The binder covers a patch of two helical stretches and their adjoining loops on a GP-PDE domain-containing protein from Helicobacter. The helices present aromatic and aliphatic side chains among charged and polar ones, and the loops offer exposed backbone for hydrogen bonding.

The target sequence, which may be one domain of the protein, is: MIIIGYYPIVSESFSKISDIEGIDNTQGLVWFDSSDDKMFFLSRFCLQNNVPYAVKIENIKDLLIYANLKAKYVLLQKSPEKYQKIAETYLLDTKILYIIEEIEEIEEIAKMGIDGVIFEQVLC

The starting binder is a nanobody: EVQLVESGGGLVQPGGSLRLSCAASGFTFSNNWMYWVRQAPGKGLEWVATIEPDGSNKYYVDSVKGRFTISRDNAKKSLYLQMNSLRAEDTAVYYCARNFIERDPETGFNVVKEYRGQGTLVTVSS

Predicted complex (target, then binder):
């Protein structure tokens, strides 16, 4: 299981962007809400420029689209088991991160077989 | 040396048309996302339109959708903006721009580099 944002585990930094200028001075991975990715401009730009990225999504359609656009992660607030089943059915390279607030949530999410968790504080 | 040279600006009446051109040199034009941005008198820069390297996708600010068309000719290393149904609020200096990411391979830091030309003035007035 991938765990992002919990000491003592070394994990990737996530930098929120809403436009391509926001990539400046970031280290490694950027992320954005799918609602900020109008006509897939941010995702296509990141893909072409080899900028690894994550997208916070609200539906399964977006999981499938962003997986084809080579998103490293999708970020979820609900129903991670439904998304994980789809990702495994189609052998998606994109990993699912469920947003959590407290370490105690990890056991339940792990029992669902979800790729990973990310602490909400990492996304602020 | 990267150079972007805009041309085709001028004075036009409302409802008129202009075609802006940008000649590019000093980089592999066909591999680059190209942009038009504009600066109205006393205002900041506003993004207008973007075109992908192969011309397959085009993106516009809402205020110009259906009126402006961005295009490119990779063989001529040229970018274009066809502006139709011009309005007074389209009055601005128009810049051809190029953005790309440069990554330090040791630190992994991303640097967005932007190049703009000198601009061409478009004035829409009765």
């Amino acid at each position: 299981m991938i765990i992002i944002g919990y000491y003592p585990i070394v994990s990737e930094s996530f930098s929120k962007i809403s436009d391509i200028e926001g990539i400046d001075n970031t280290q490694g991975l950027v992320w954005f809400d799918s609602s900020d990715d109008k006509m897939f401009f941010l995702s296509r730009f990141c893909l072409q420029n080899n900028v690894p990225y994550a997208v916070k999504i609200e539906n399964i359609k977006d999981l499938l689209i962003y997986a084809n656009l080579k998103a490293k992660y999708v970020l979820l607030q609900k129903s991670p088991e439904k998304y994980q089943k789809i990702a495994e059915t189609y052998l998606l390279d994109t990993k699912i991160l469920y947003i959590i607030e407290e370490i105690e949530e990890i056991e339940e999410i792990a029992k669902m077989g979800i790729d990973g968790v990310i602490f909400e504080q990492v996304l602020c | 040396e990267v150079q972007l040279v805009e041309s085709g600006g001028g004075l036009v009446q409302p409802g008129g048309s202009l075609r802006l051109s940008c000649a590019a040199s000093g980089f592999t034009f066909s591999n680059n996302w190209m942009y038009w941005v504009r600066q109205a008198p006393g205002k900041g820069l506003e993004w207008v339109a973007t075109i992908e390297p192969d011309g397959s996708n085009k993106y516009y600010v809402d205020s110009v959708k259906g009126r402006f068309t961005i295009s490119r000719d990779n063989a001529k290393k040229s970018l274009y903006l066809q502006m139709n149904s011009l309005r007074a609020e389209d009055t601005a200096v128009y810049y051809c721009a190029r953005n790309f990411i440069e990554r330090d391979p040791e630190t992994g830091f991303n640097v967005v580099k932007e190049y703009r030309g000198q601009g061409t003035l478009v004035t829409v007035s009765s």

All structures and binding outcomes here are computer predictions from a model of the interface, and none is measured. Numbering runs sequentially along each chain and follows no antibody scheme. Each round edits the reference, the best design so far, and is compared with it.

At the start, the binder's W33 and Y35 in CDR1 and T50, E52 and Y59 in CDR2 gather around the target helix bearing F41, R44, F45 and Q48. CDR3 reaches from that helix to target I23 and the loop from D24 to Q27.

Round 1 makes F109L in CDR3, and predicted binding is about the same. Leucine lies against target N25 and Q27 as phenylalanine does, which suggests that this contact does not need an aromatic ring. The reference keeps F109.

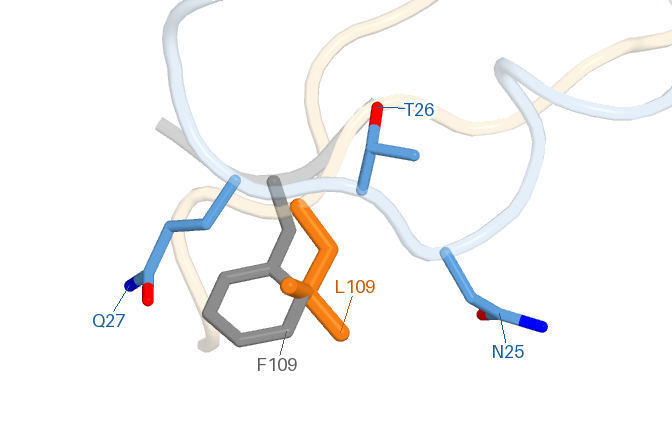
F109L beside target N25, T26 and Q27, with the old side chain in gray, the new one in orange and target residues in blue. Each close-up shows one of several predicted models, with close polar atoms joined by dashes; some don't hold up in repeat predictions, and the text doesn't count them.

Round 2 makes E52W in CDR2, which is expected to give a weaker binder. E52 forms a salt bridge with target R44, and the variant has no reliably modelled position. Losing the charge pair is a likely cost, as is fitting a bulky indole there. E52 stays.

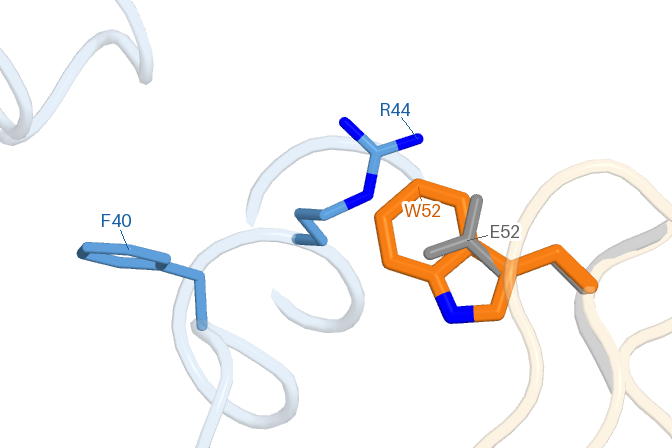
E52W, laid onto the reference pose, near target F40 and R44.

Round 3 combines E52Y and Y59F in CDR2, and a weaker binder is again expected. Tyrosine cannot replace the charge facing target R44, while Y59F removes the hydroxyl from a ring that rests on target M39 and F41. The new contacts are uncertain, and neither edit can be blamed alone. Both are dropped.

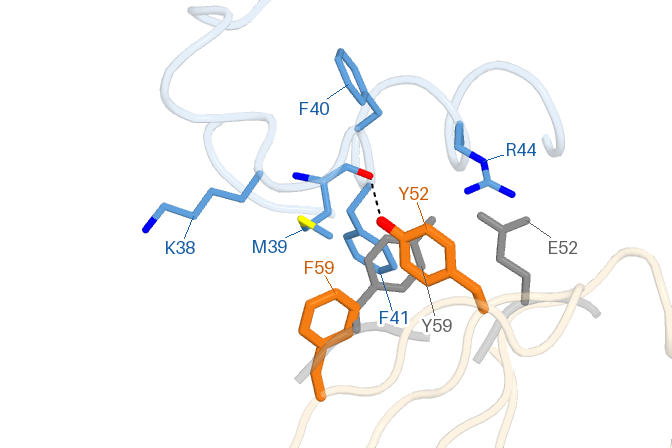
E52Y and Y59F with target M39, F41, R44 and their neighbours.

Round 4 pairs E52W with R103M in CDR3, and the variant is expected to be a far weaker binder. Its placement is unresolved. Since E52W alone costs less, R103M appears to add to the loss, although binder R103 has no steady target contact that would explain this. The reference is unchanged.

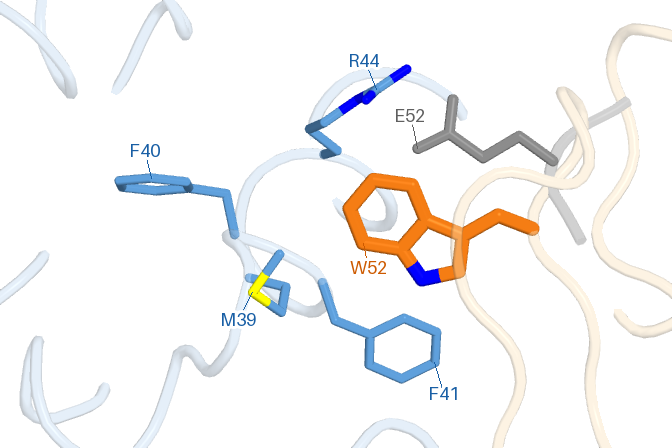
E52W with target M39, F40, F41 and R44.

Round 5 tests N57L in CDR2, with essentially no change in expected binding. Asparagine only grazes target R44, whereas leucine settles against it. The added contact brings no evident gain, and N57 is retained.

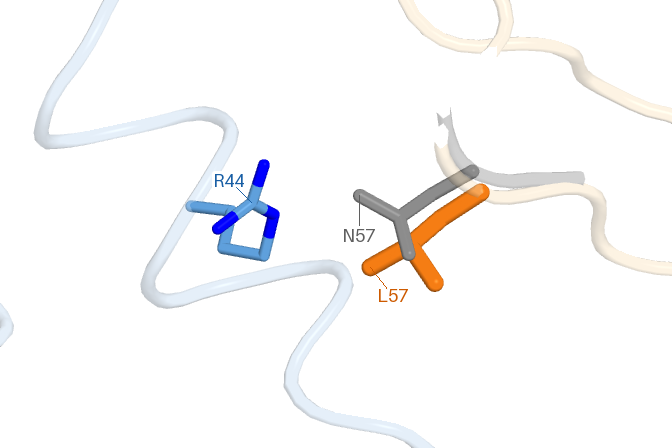
N57L next to target R44.

In round 6, S56E in CDR2 and I101L in CDR3 together give what is expected to be a weaker binder. S56 is at the fringe of target R44, while I101 nestles among target I23, F45, N49 and V51. Leucine branches differently and may fit this mostly hydrophobic site less well, but no dependable structure or single edit confirms that. Neither edit is kept.

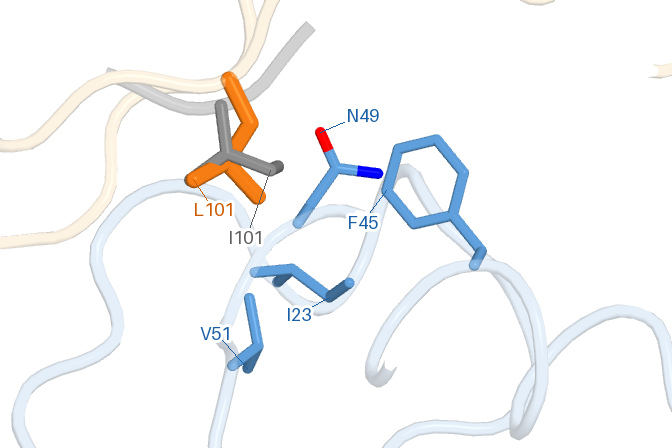
I101L among target I23, F45, N49 and V51.

Round 7 introduces T107H and V111H in CDR3, and the prediction is weaker binding. T107 hydrogen-bonds through its backbone to target Q27, and V111 brushes target D24. Replacing both β-branched residues could alter the loop's shape, though the variant is too uncertainly placed to tell. The reference stands.

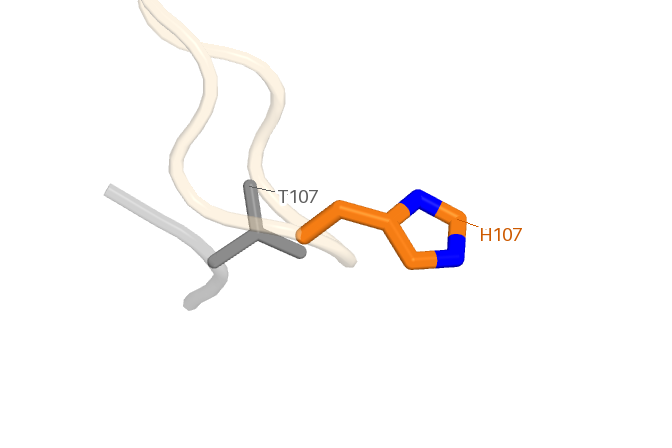
T107H, with no target residue close enough to be drawn.

Round 8 makes N57E in CDR2 and G108L in CDR3, and this design is expected to bind more weakly. Both original residues make only glancing contact, N57 with target R44 and G108 with target T26 and Q27. Glycine may allow a turn that leucine resists, but the new geometry is unclear and the effects are not separated. Both edits are discarded.

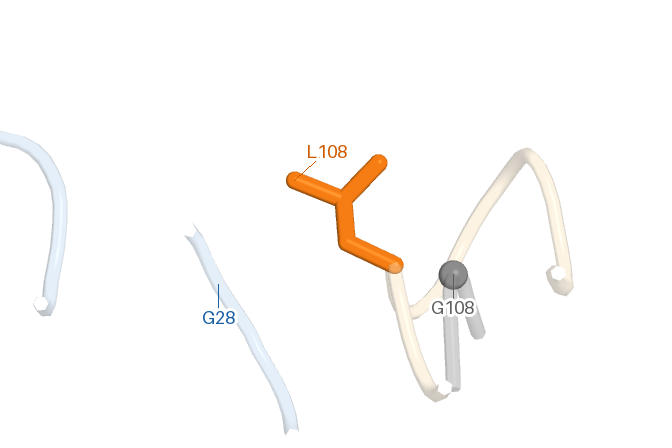
G108L beside target G28.

Round 9 makes R103G alone, for an expected weaker binder. R103 has no persistent target contact and the variant has no trustworthy pose, so contacts do not explain the result. Together with round 4, it suggests that arginine supplies something glycine and methionine lack, perhaps its charge. R103 remains.

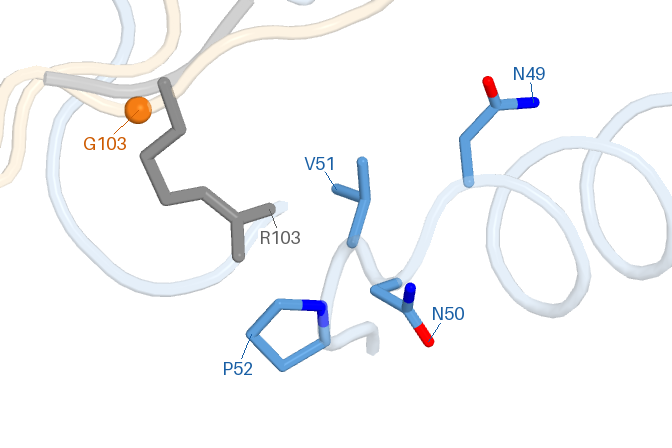
R103G near target N49, N50, V51 and P52.

With G108M in round 10, the nanobody is expected to be a weaker binder. A long side chain replaces the glycine skimming target T26 and Q27, and the model cannot place the result with confidence. Both variants with a large residue here lose ground, consistent with a need for glycine's small size or backbone freedom. G108 stays.

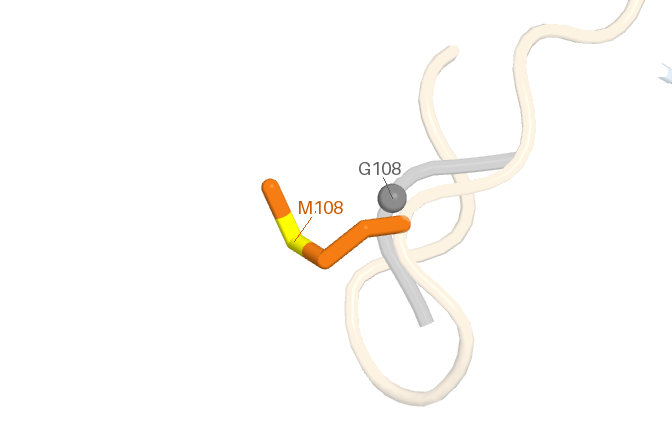
G108M, with no target residue within drawing range.

Round 11 puts N110P into CDR3, and weaker binding is predicted. N110 leans on target I23, pairs its backbone with those of target N25 and T26, and makes a further hydrogen bond to T26. Proline lacks both the backbone NH and the side-chain amide, so it probably disrupts this network, although its own contacts are undetermined. The edit is dropped.

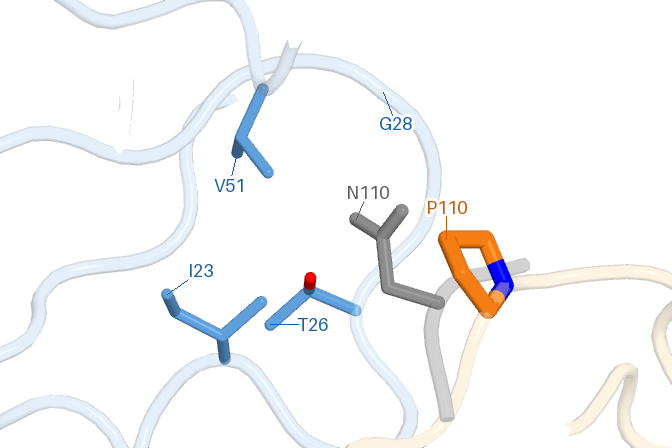
N110P, superimposed on the reference pose, with target I23, T26, G28 and V51.

Round 12 makes V112N in CDR3, and the variant is expected to be a stronger binder. Valine lies against target I23 and D24 and hydrogen-bonds to D24 through its backbone. Asparagine keeps the D24 contacts, gives up I23 and adds a hydrogen bond to the backbone of target I20. Elsewhere, binder R103 now bonds to the backbone of target G28 and rests on P52, binder F109 reaches target T26, and binder I101 loses target V51. A polar amide may suit this helix end and its accessible backbone better than valine does. The V112N design becomes the reference.

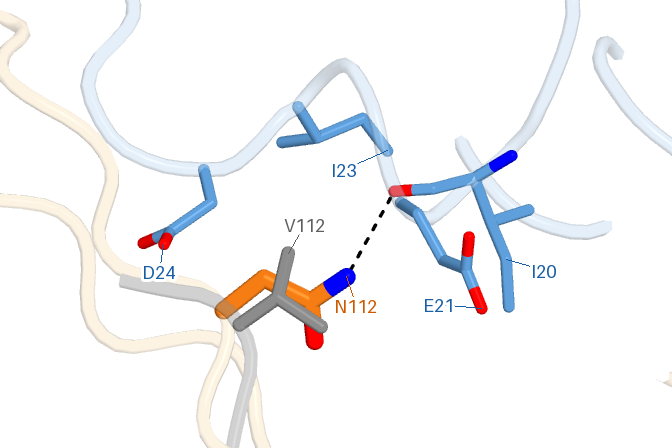
V112N with target I20, E21, I23 and D24.

Round 13 tries N110Y, and a far weaker binder is expected. The compact asparagine sits against target I23 and is bonded to N25 and T26. No reliable arrangement emerges for tyrosine, whose ring plausibly pushes the paired backbones apart. N110 is kept.

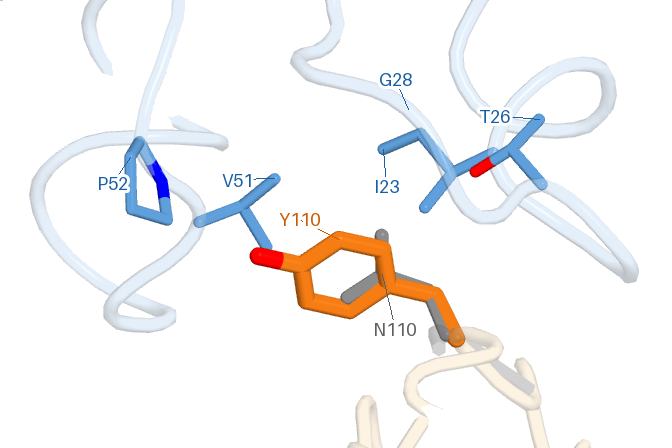
N110Y among target I23, T26, G28, V51 and P52.

Round 14 makes F109E, which is predicted to weaken binding greatly. In the current reference, F109 covers target N25, T26 and Q27, and where glutamate would sit is uncertain. Leucine is tolerated in the starting design, so the likely problem is the exchange of a nonpolar surface for a charge that is costly to desolvate. F109 stays.

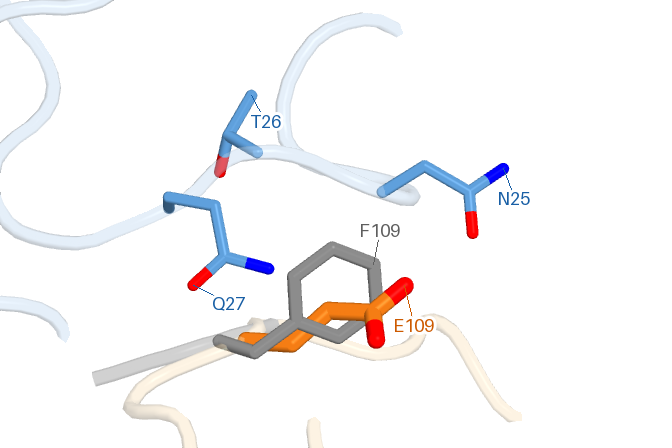
F109E against target N25, T26 and Q27.

In round 15, N110L is expected to make a much weaker binder. Leucine is close to asparagine in size, but its side chain cannot hydrogen-bond to target T26. The variant's contacts are unresolved, yet the losses with proline, tyrosine and leucine all point to a need for a small polar amide on a backbone free to pair. The reference holds.

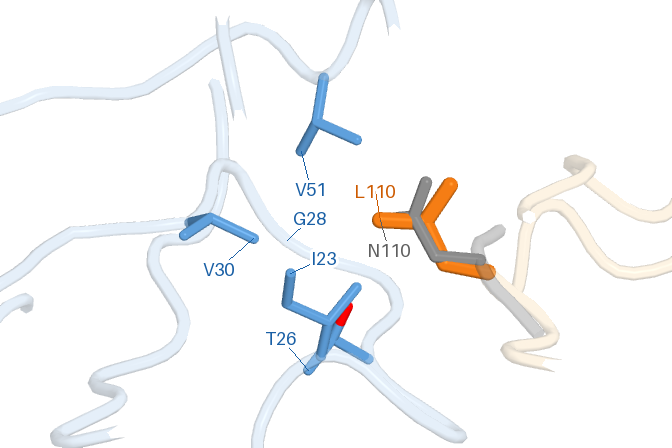
N110L with target I23, T26, G28, V30 and V51.

Round 16 combines N31E in CDR1 with N99Y in CDR3, giving an expected stronger binder. Position 31 has no steady target contact before or after. N99 touches target I20, and tyrosine extends that contact to target F45. Binder framework residue W47 gains contact with target F41, binder I101 trades target N49 for V51, and binder N112 loses its bond to target I20. An aromatic ring spanning the hydrophobic I20 and F45 is a plausible source of the gain, but neither edit is tested alone. Both pass into the reference.

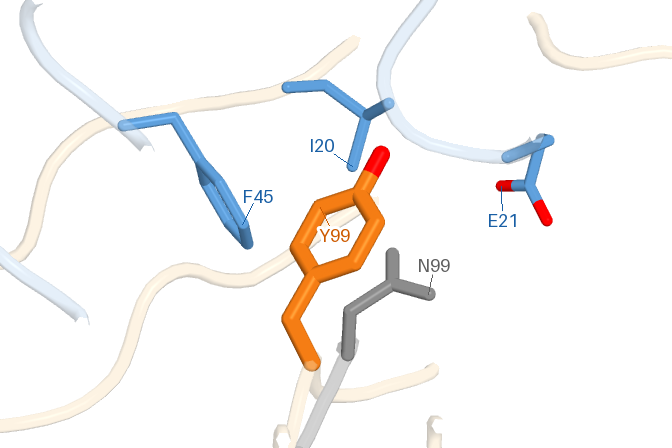
N99Y beside target I20, E21 and F45.

Round 17 makes P53T in CDR2, and the result is expected to be a stronger binder. Proline and threonine both only graze target Q48, so the direct contact does not explain it. Around them, Q48 gains a hydrogen bond from the backbone of binder E31 and loses those with binder W33 and E52. Binder I101 regains target N49 and bonds to it through its backbone, while binder W47 leaves target F41. Removing proline's constraint may let the loops settle differently. P53T is carried forward.

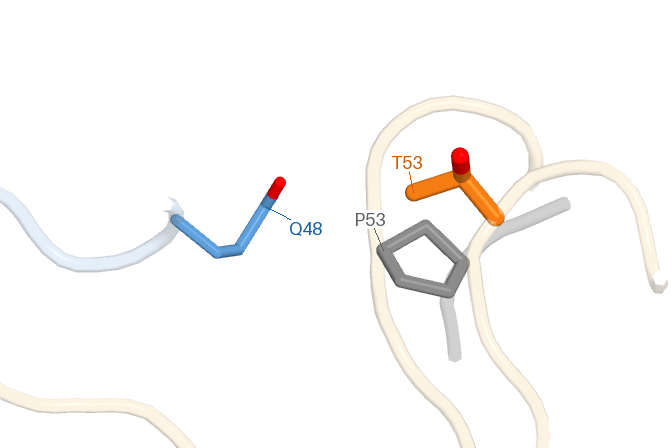
P53T near target Q48.

Round 18 tests T50Y in CDR2, and the expectation is a weaker binder. Threonine and tyrosine both sit against target F41, so the contacts alone give no reason. The larger ring may crowd a spot shared with binder W33 and Y59. T50 is retained.

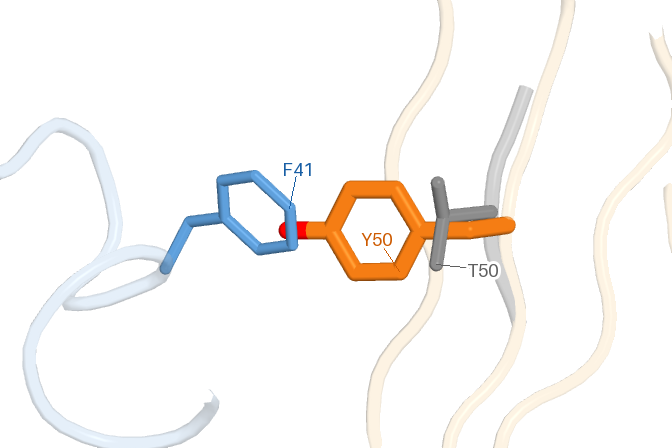
T50Y against target F41.

The best design of the series is the reference from round 17, which carries N31E, P53T, N99Y and V112N and is expected to be a far stronger binder than the start. Its interface is modelled with confidence, and its sequence is: EVQLVESGGGLVQPGGSLRLSCAASGFTFSENWMYWVRQAPGKGLEWVATIETDGSNKYYVDSVKGRFTISRDNAKKSLYLQMNSLRAEDTAVYYCARYFIERDPETGFNVNKEYRGQGTLVTVSS

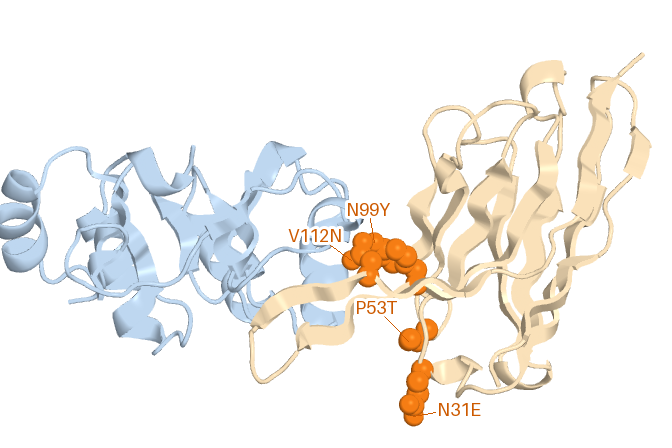
The whole final complex, with the target in pale blue, the binder in pale orange and the side chains that differ from the start as orange spheres.

On this target's helices, the predictions favor aromatic and aliphatic cover with polar partners at the edge. Binder W33 lies across target F41, R44, F45 and Q48, while binder Y59 and the small T50 close around F41. Binder Y99 spans target I20 and F45 and bonds to the I20 backbone, and binder I101 fills the site formed by target I23, F45, N49 and V51. An acidic residue at binder position 52 pairs with target R44, and threonine is preferred to proline at 53.

Along the target loop from D24 to G28, the predictions favor a CDR3 that can make close backbone hydrogen bonds. Binder N110 pairs with target N25 and T26, and binder T107, G108 and N112 bond to target Q27, G28 and D24 respectively. Binder position 109 suits a hydrophobic side chain such as phenylalanine or leucine, and 103 is best left as arginine, which lies on target P52. The changes to avoid, by these predictions, are aromatic bulk at binder positions 50 and 52, a large side chain at 108, a negative charge at 109, and loss of the asparagine at 110.